# Shaping an antibody Fv against a bacterial SCP2 domain-containing protein

Target, an SCP2 domain-containing protein: MRFGTLEYAEKMKEVLNGDAEHRRLAKGETDSYLMVLDPRPDKGVSERFIVGYATVDGEVTEVWTGERKATFVLSAPYGVWVDIVIGKLGPIAAMTTRRLKIRGNLLKLLAGSDSTLRMVELLRTIPTEFDGEYAKHNISPGAKAG

Starting Fv, with heavy (HC) and light (LC) chains each numbered sequentially: VH: QVQLQESGPGLVKPSETLSLTCTVSGFSLSNLYLHWVRQAPGKGLEWLGVILPRGIRLYNTPFTSRLTISVDTSKNQFSLKLSSVTAADTAVYYCARSRGDGIDHWGQGTLVTVSS VL: EIVLTQSPDFQSVTPKEKVTITCRASQSVDNEFHWYQQKPDQSPKLLIKHASTLESGIPSRFSGSGSGTDFTLTINSLEAEDAATYYCQQSWYMPPTFGQGTKLEIK

In silico complex, binder last:
């Protein structure tokens, strides 16, 4: 599945909602998130991707692509998102060192750090095709969380 | 019920380290946001920093090189160390708690004077 | 960092009057905006969170309004015990910042 597409987002929803540990860690989280993947034309990624999702009590209830009002907006160049997914950059470190730019209350976002860490582990189980030079990091079918 | 109480020396010499401890009761430290805020005499409130669950620490920019916040959950205590103090660090120091938004509980405050 | 500017700095007030304190943020802070009361020789006390939500145990004569950059604290019928310094605070951006304070005194 191509990273940053609606097809990818629907798979993410399925994987998160099917994981009992993520639902346990995310319990009480009723928020919406917009993930903005800025272009890297110098790396063969000419598109901007915008992926959103909403949760109610830890369950992902909706996913979408494109601009929408959200509780938190997280922005970074495409490669930063790839580094987070493949485990080269910790998502918490990305937030606290501003590798991810955050619109919203950062302290509240960091309260969900355990669910965020689990989510990133689960994203590694999704067969993923990255654009441009990042295709060398593609995630194959049958990959395990971790 | 919920209480926070600052303790430490009220007088610190210039260039030395200001060290304060906050003792809490009525709640567990491991699940809340623990702040330090100060107020110079006759002045407004200045946020110094916070320690979050899992030990994440965020400091106000002017203090990033001088400030350390730490927690000892077994003693229900968290602490502040501010190195290389000057007279400008004279203030009432408050420990405080939040759930990531408004600061809903404050200690009584302790005056720390930086003077030779 | 986000600068919060309160107005007025000082106000001498008569009991039973309606009092309005304003706070302006240098950038939008949405509704992550809070009001505190600090009486002489006491620690601050949270009055209003998220612009308009009254904290438990705070008298209903206090109310808050606004969003984005312009916020107002209102005391509908001032009581003598309301003589204090009032601070606004934003928690949308790191670091959290406070306004300079508004001192209310009784005439």

All structures and outcomes here are computed predictions, untested by experiment.

## The third loops and HC CDR2

Problem 1. HC G100 and LC S91 hydrogen-bond through their backbones to target N105, while HC L29 has no stable target contact. What does HC L29→I + HC G100→P + LC S91→T do?

Solution. The score is about level, so the starting design remains the current lead. HC P100 rests against target K108 and LC T91 adds a bond to target N105, but HC D101 and LC H50 let go of K108. Gains and losses may cancel.

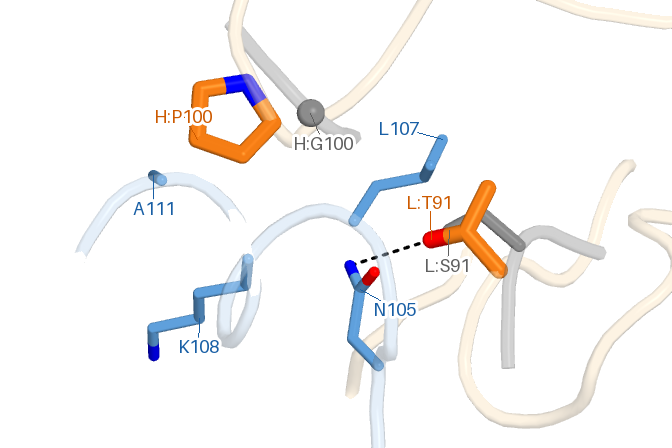
HC G100→P + LC S91→T near target N105, L107, K108 and A111, with old side chains gray, new ones orange and target residues blue. Each close-up shows one of several predicted models, with close polar atoms joined by dashes; the text goes by what most predictions agree on, which may be fewer bonds.

Problem 2. HC L52 lies against target L107 and L110, HC G100 bonds to target N105, and HC D101 forms a salt bridge with target K108. How does HC L52→M + HC G100→D + HC D101→E fare?

Solution. The modelled interface deteriorates. HC M52 keeps only target L110, and neither new acid engages firmly. Nearby negative charge seems insufficient to hold target K108 without suitable geometry.

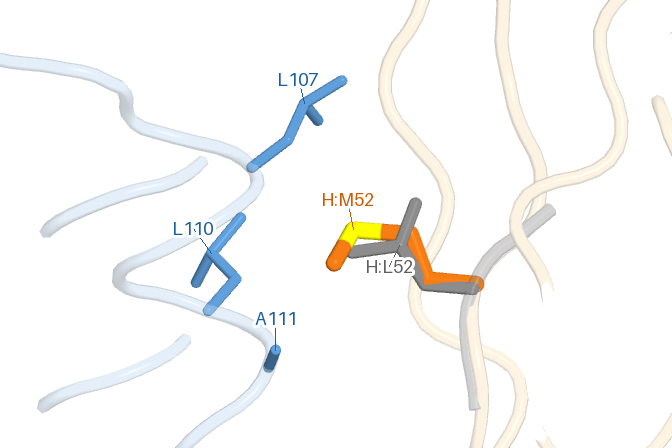
HC L52→M beside target L107, L110 and A111.

Problem 3. HC R54 hydrogen-bonds to target S113 and pairs with target D114. What follows from HC R54→Y?

Solution. The mutation is predicted to destabilize the complex. The variant cannot be placed reliably, so contacts offer no explanation.

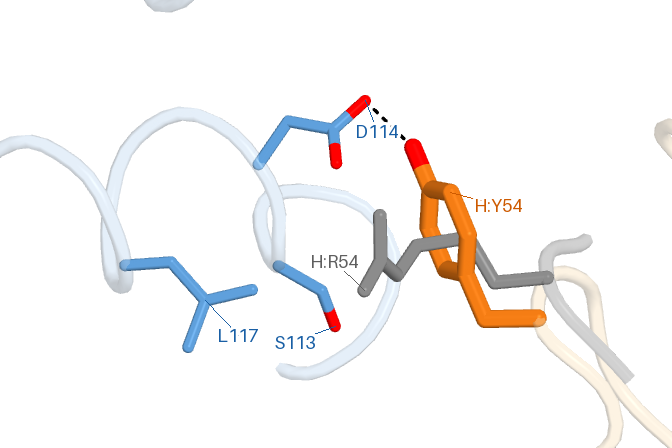
HC R54→Y with target S113, D114 and L117.

## LC CDR3 and its neighbours

Problem 4. LC W92 rests on target R103 and G104. How does LC W92→Y compare?

Solution. The modelled interface improves greatly, and this becomes the current lead. Tyrosine covers the same residues, HC Y33 gains a bond to the backbone of target A111, and LC S91 reaches target N105 by its side chain instead of its backbone. HC R54 loses its bond to target S113. The smaller ring may let neighbouring loops settle better.

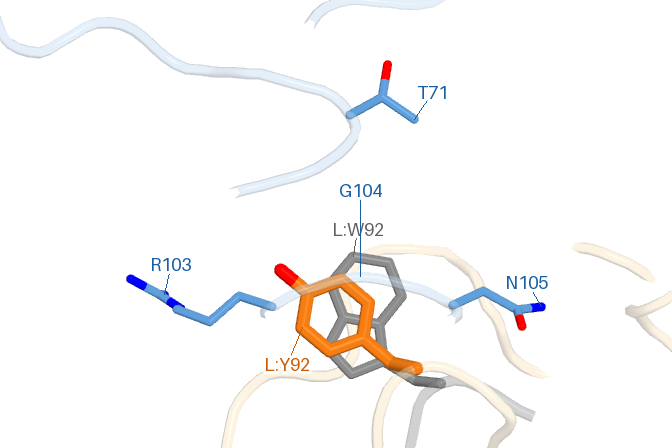
LC W92→Y near target T71, R103, G104 and N105.

Problem 5. LC E32 engages target N105 and K108, LC Y93 grazes target I102 and R103, and LC M94 sits against target L106 and L107. What about LC E32→T + LC Y93→D + LC M94→K?

Solution. This variant is far inferior by the score. LC D93 and K94 both engage target R98, but the LC 32 salt bridge, the LC 94 leucine contacts and the bonds from HC Y33 to the target backbone disappear. The new polar contacts apparently cannot compensate.

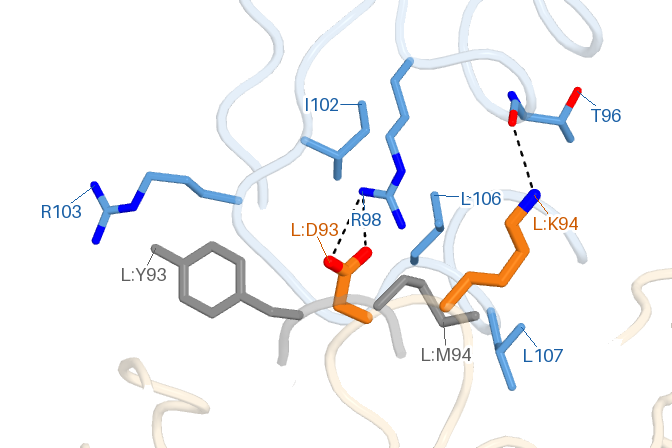
LC Y93→D + LC M94→K among target R98, I102, R103, L106 and L107.

Problem 6. What if LC M94→L alone changes the side chain touching target L106 and L107?

Solution. The modelled interface deteriorates. Leucine touches the same pair, yet HC Y33 loses its bonds to the backbone of target L107 and A111, and HC I56 leaves target I92. A branched side chain may seat the Fv differently from flexible methionine.

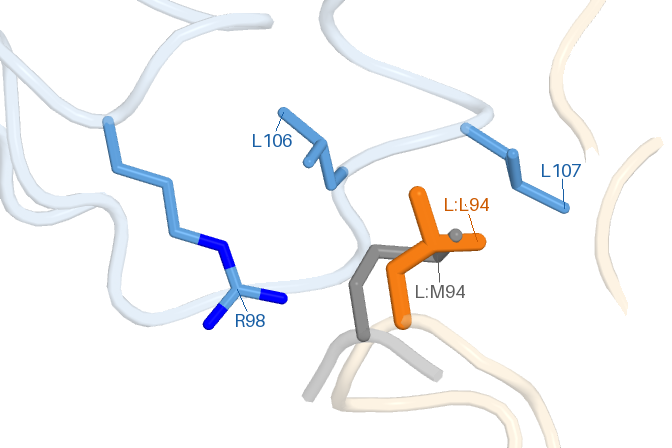
LC M94→L beside target R98, L106 and L107.

## HC CDR2 and the surrounding loops

Problem 7. HC R54 forms a salt bridge with target D114. What does reversing its charge with HC R54→D do?

Solution. Predicted stability hardly changes, and the current lead keeps arginine. Aspartate hydrogen-bonds to target S113 instead, suggesting that the salt bridge is dispensable.

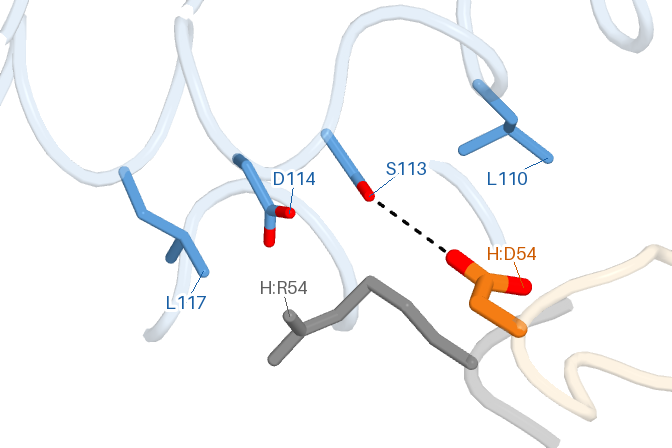
HC R54→D near target L110, S113, D114 and L117.

Problem 8. HC R54 pairs with target D114, HC D101 touches target K108, and LC Y92 covers target R103 and G104. How does HC R54→F + HC D101→W + LC Y92→N fare?

Solution. Together they are predicted to destabilize the complex. HC W101 reaches target N105 and L107, but HC F54 finds no lasting partner, and LC N92 bonds to target G104 while leaving R103. LC E32 also loses its salt bridge. Any of these losses could contribute.

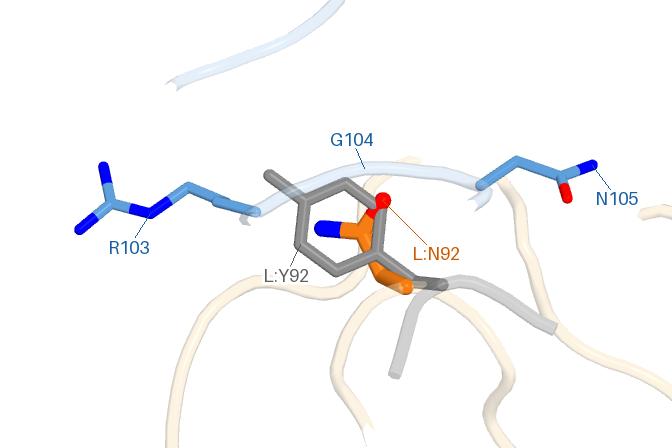
LC Y92→N with target R103, G104 and N105.

Problem 9. LC D30 brushes target K69, LC H50 bonds to target K108, and LC M94 meets target L106 and L107. What comes of LC D30→W + LC H50→S + LC M94→Y?

Solution. The result is inferior by the score. LC W30 spreads over target K69, A70 and T71, LC S50 loses contact, and LC Y94 keeps both leucines. HC Y33 again loses its bonds to the target backbone, possibly a recurring cost of replacing LC M94.

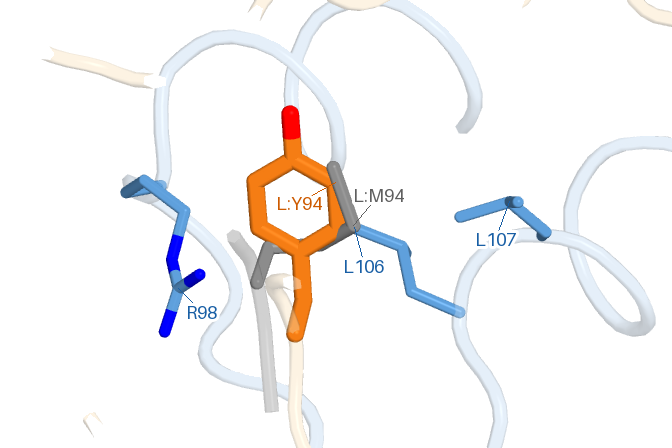
LC M94→Y beside target R98, L106 and L107.

Problem 10. How does HC R54→H compare with the arginine that pairs with target D114?

Solution. The two score about equally, and the current lead stands. Histidine only skims target L110, A111, S113 and D114, again suggesting that this position needs no firm contact.

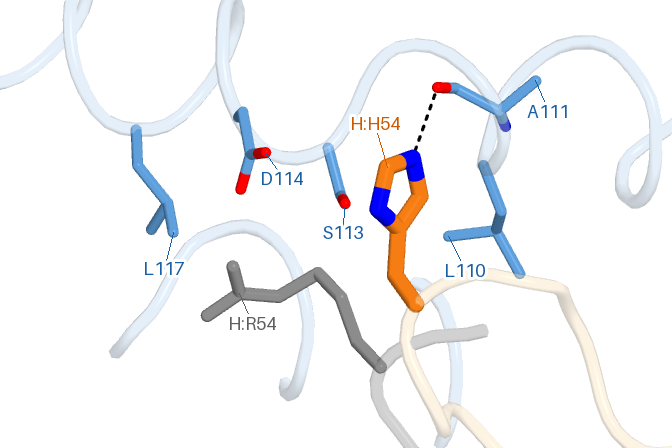
HC R54→H near target L110, A111, S113 and D114.

## Around target R103 to A111

Problem 11. HC G100 and LC S91 bond to target N105, LC Y92 covers target R103 and G104, and LC Y93 grazes target I102 and R103. What does HC G100→P + LC S91→T + LC Y92→F + LC Y93→K do?

Solution. The combination is predicted to stabilize the complex and becomes the current lead. HC P100 meets target K108 and A111. LC T91 bonds to target N105 through both backbone and side chain, and LC F92 keeps its packing while adding a backbone bond to N105. LC K93 has no lasting partner, but LC D30 gains a salt bridge to target R103. A closer fit around N105 may explain the gain, though no mutation is isolated.

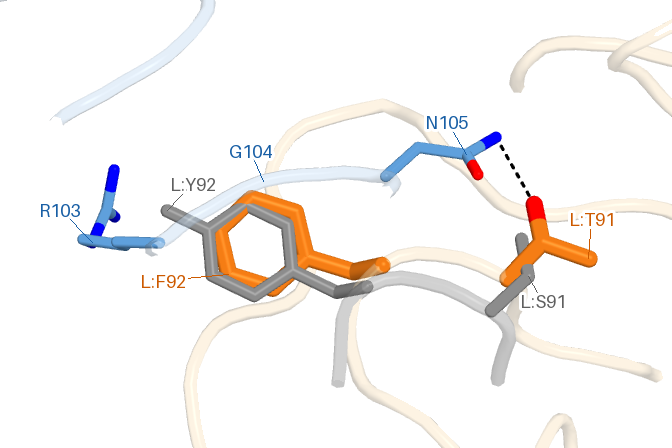
LC S91→T + LC Y92→F with target R103, G104 and N105.

Problem 12. LC S28 brushes target R103, LC E32 holds target N105 and K108, and LC F92 lies along target R103 to N105. What about LC S28→R + LC E32→Q + LC F92→M?

Solution. The modelled interface deteriorates sharply. LC Q32 keeps target N105 but lacks the charge for a salt bridge, LC M92 touches only target G104, and LC R28 makes no stable contact. Losing the acid, the ring or both probably matters.

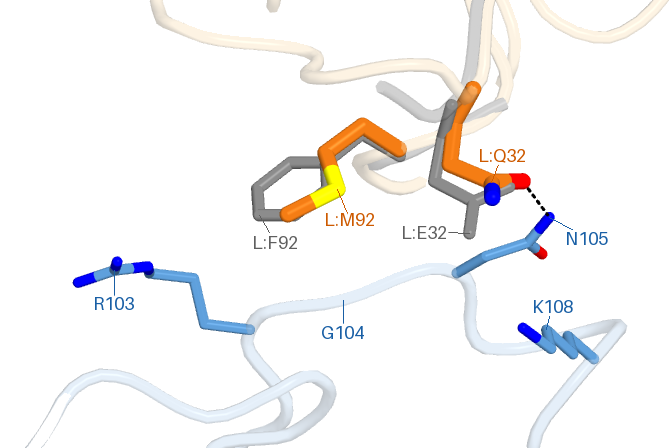
LC E32→Q + LC F92→M near target R103, G104, N105 and K108.

Problem 13. HC R54 pairs with target D114, HC P100 touches target K108 and A111, LC E32 holds target N105 and K108, and LC T91 also bonds to N105. How does HC R54→W + HC P100→M + LC E32→N + LC T91→S fare?

Solution. By the score it is far inferior. No dependable arrangement emerges, leaving the cause unresolved.

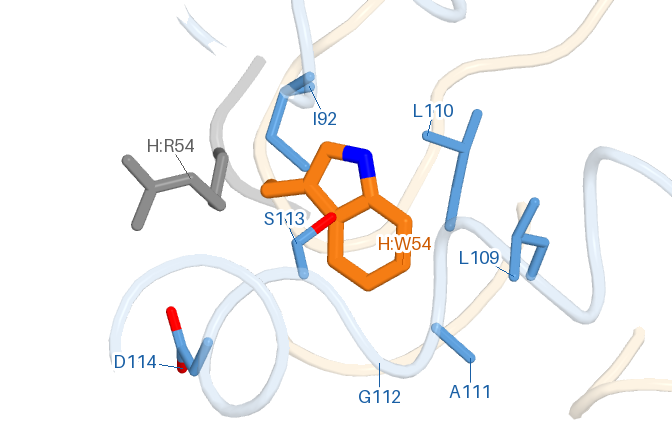
HC R54→W, laid onto the earlier design's pose, near target I92, L110, S113 and D114.

Problem 14. HC P100 rests on target K108 and A111. What does HC P100→A change?

Solution. The modelled interface holds about steady, and proline stays. Alanine still touches target K108 and makes a backbone bond to target N105, so the proline ring seems unnecessary.

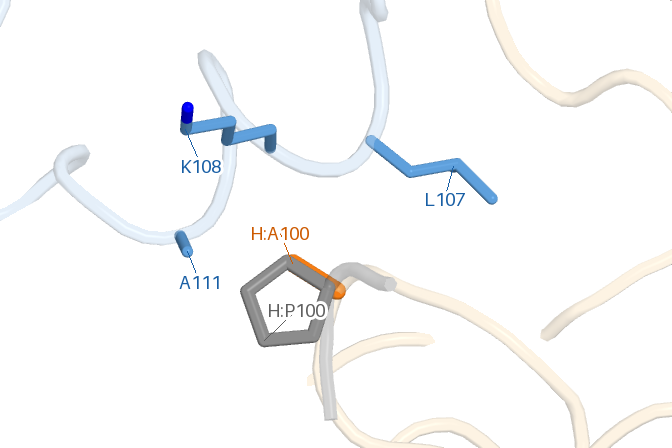
HC P100→A beside target L107, K108 and A111.

Problem 15. HC L52 touches target L107 and L110, LC F92 lines target R103 to N105, and LC M94 meets target L106 and L107. What follows from HC L52→F + LC F92→S + LC M94→L?

Solution. These mutations are predicted to destabilize the complex severely. The placement is too uncertain to read contacts, although LC M94→L was already unfavourable alone in step 6.

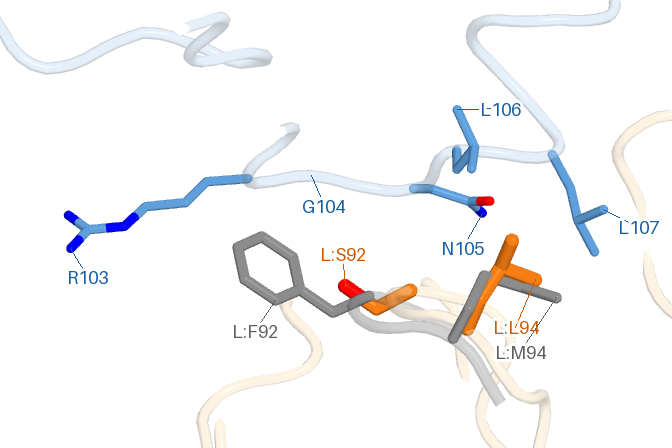
LC F92→S + LC M94→L along target R103 to L107.

Problem 16. HC N31, L32 and R99 have no stable target contacts. What does HC N31→K + HC L32→W + HC R99→F do?

Solution. The variant is superior by the score and becomes the current lead. HC F99 settles against target A111 and HC D101 gains a bond to target N105, while HC L52 leaves target L107. The new packing may help, but HC K31 and W32, still without lasting contacts, could contribute by shaping the loops.

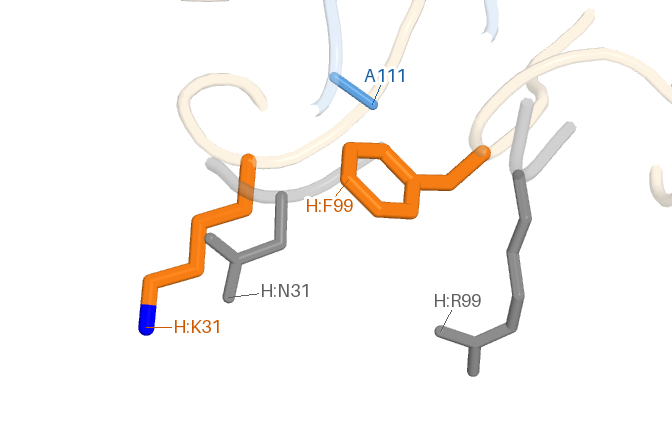
HC N31→K + HC R99→F with target A111.

## The whole interface

The best design comes from step 16 and is far superior to the start by the score. It carries HC N31→K + HC L32→W + HC R99→F + HC G100→P + LC S91→T + LC W92→F + LC Y93→K.

Final sequence: VH: QVQLQESGPGLVKPSETLSLTCTVSGFSLSKWYLHWVRQAPGKGLEWLGVILPRGIRLYNTPFTSRLTISVDTSKNQFSLKLSSVTAADTAVYYCARSFPDGIDHWGQGTLVTVSS VL: EIVLTQSPDFQSVTPKEKVTITCRASQSVDNEFHWYQQKPDQSPKLLIKHASTLESGIPSRFSGSGSGTDFTLTINSLEAEDAATYYCQQTFKMPPTFGQGTKLEIK

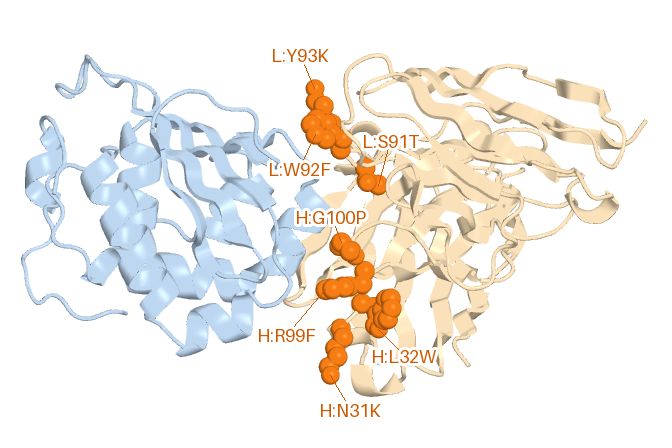
The final complex, with the target pale blue, the binder pale orange and side chains that differ from the start as orange spheres.

The predictions favor a binder centred on target R103 to A111. They favor phenylalanine or tyrosine at LC 92 over target R103 and G104, a small hydroxyl side chain at LC 91 for target N105, and glutamate at LC 32 spanning N105 and K108, although that acid is only ever replaced alongside other mutations.

For the target's nonpolar patch, they favor methionine at LC 94 against L106 and L107, with HC Y33 bonding to the nearby target backbone. HC L52, I56 and L58 cover target L110, I92 and T96. Proline or alanine suits HC 100, and a ring at HC 99 may help beside target A111.

HC 54 tolerates arginine, aspartate or histidine. The predictions disfavor variants that put larger aromatic rings there, replace LC M94, remove the LC 32 charge or give up the LC 92 ring, even when new contacts appear elsewhere.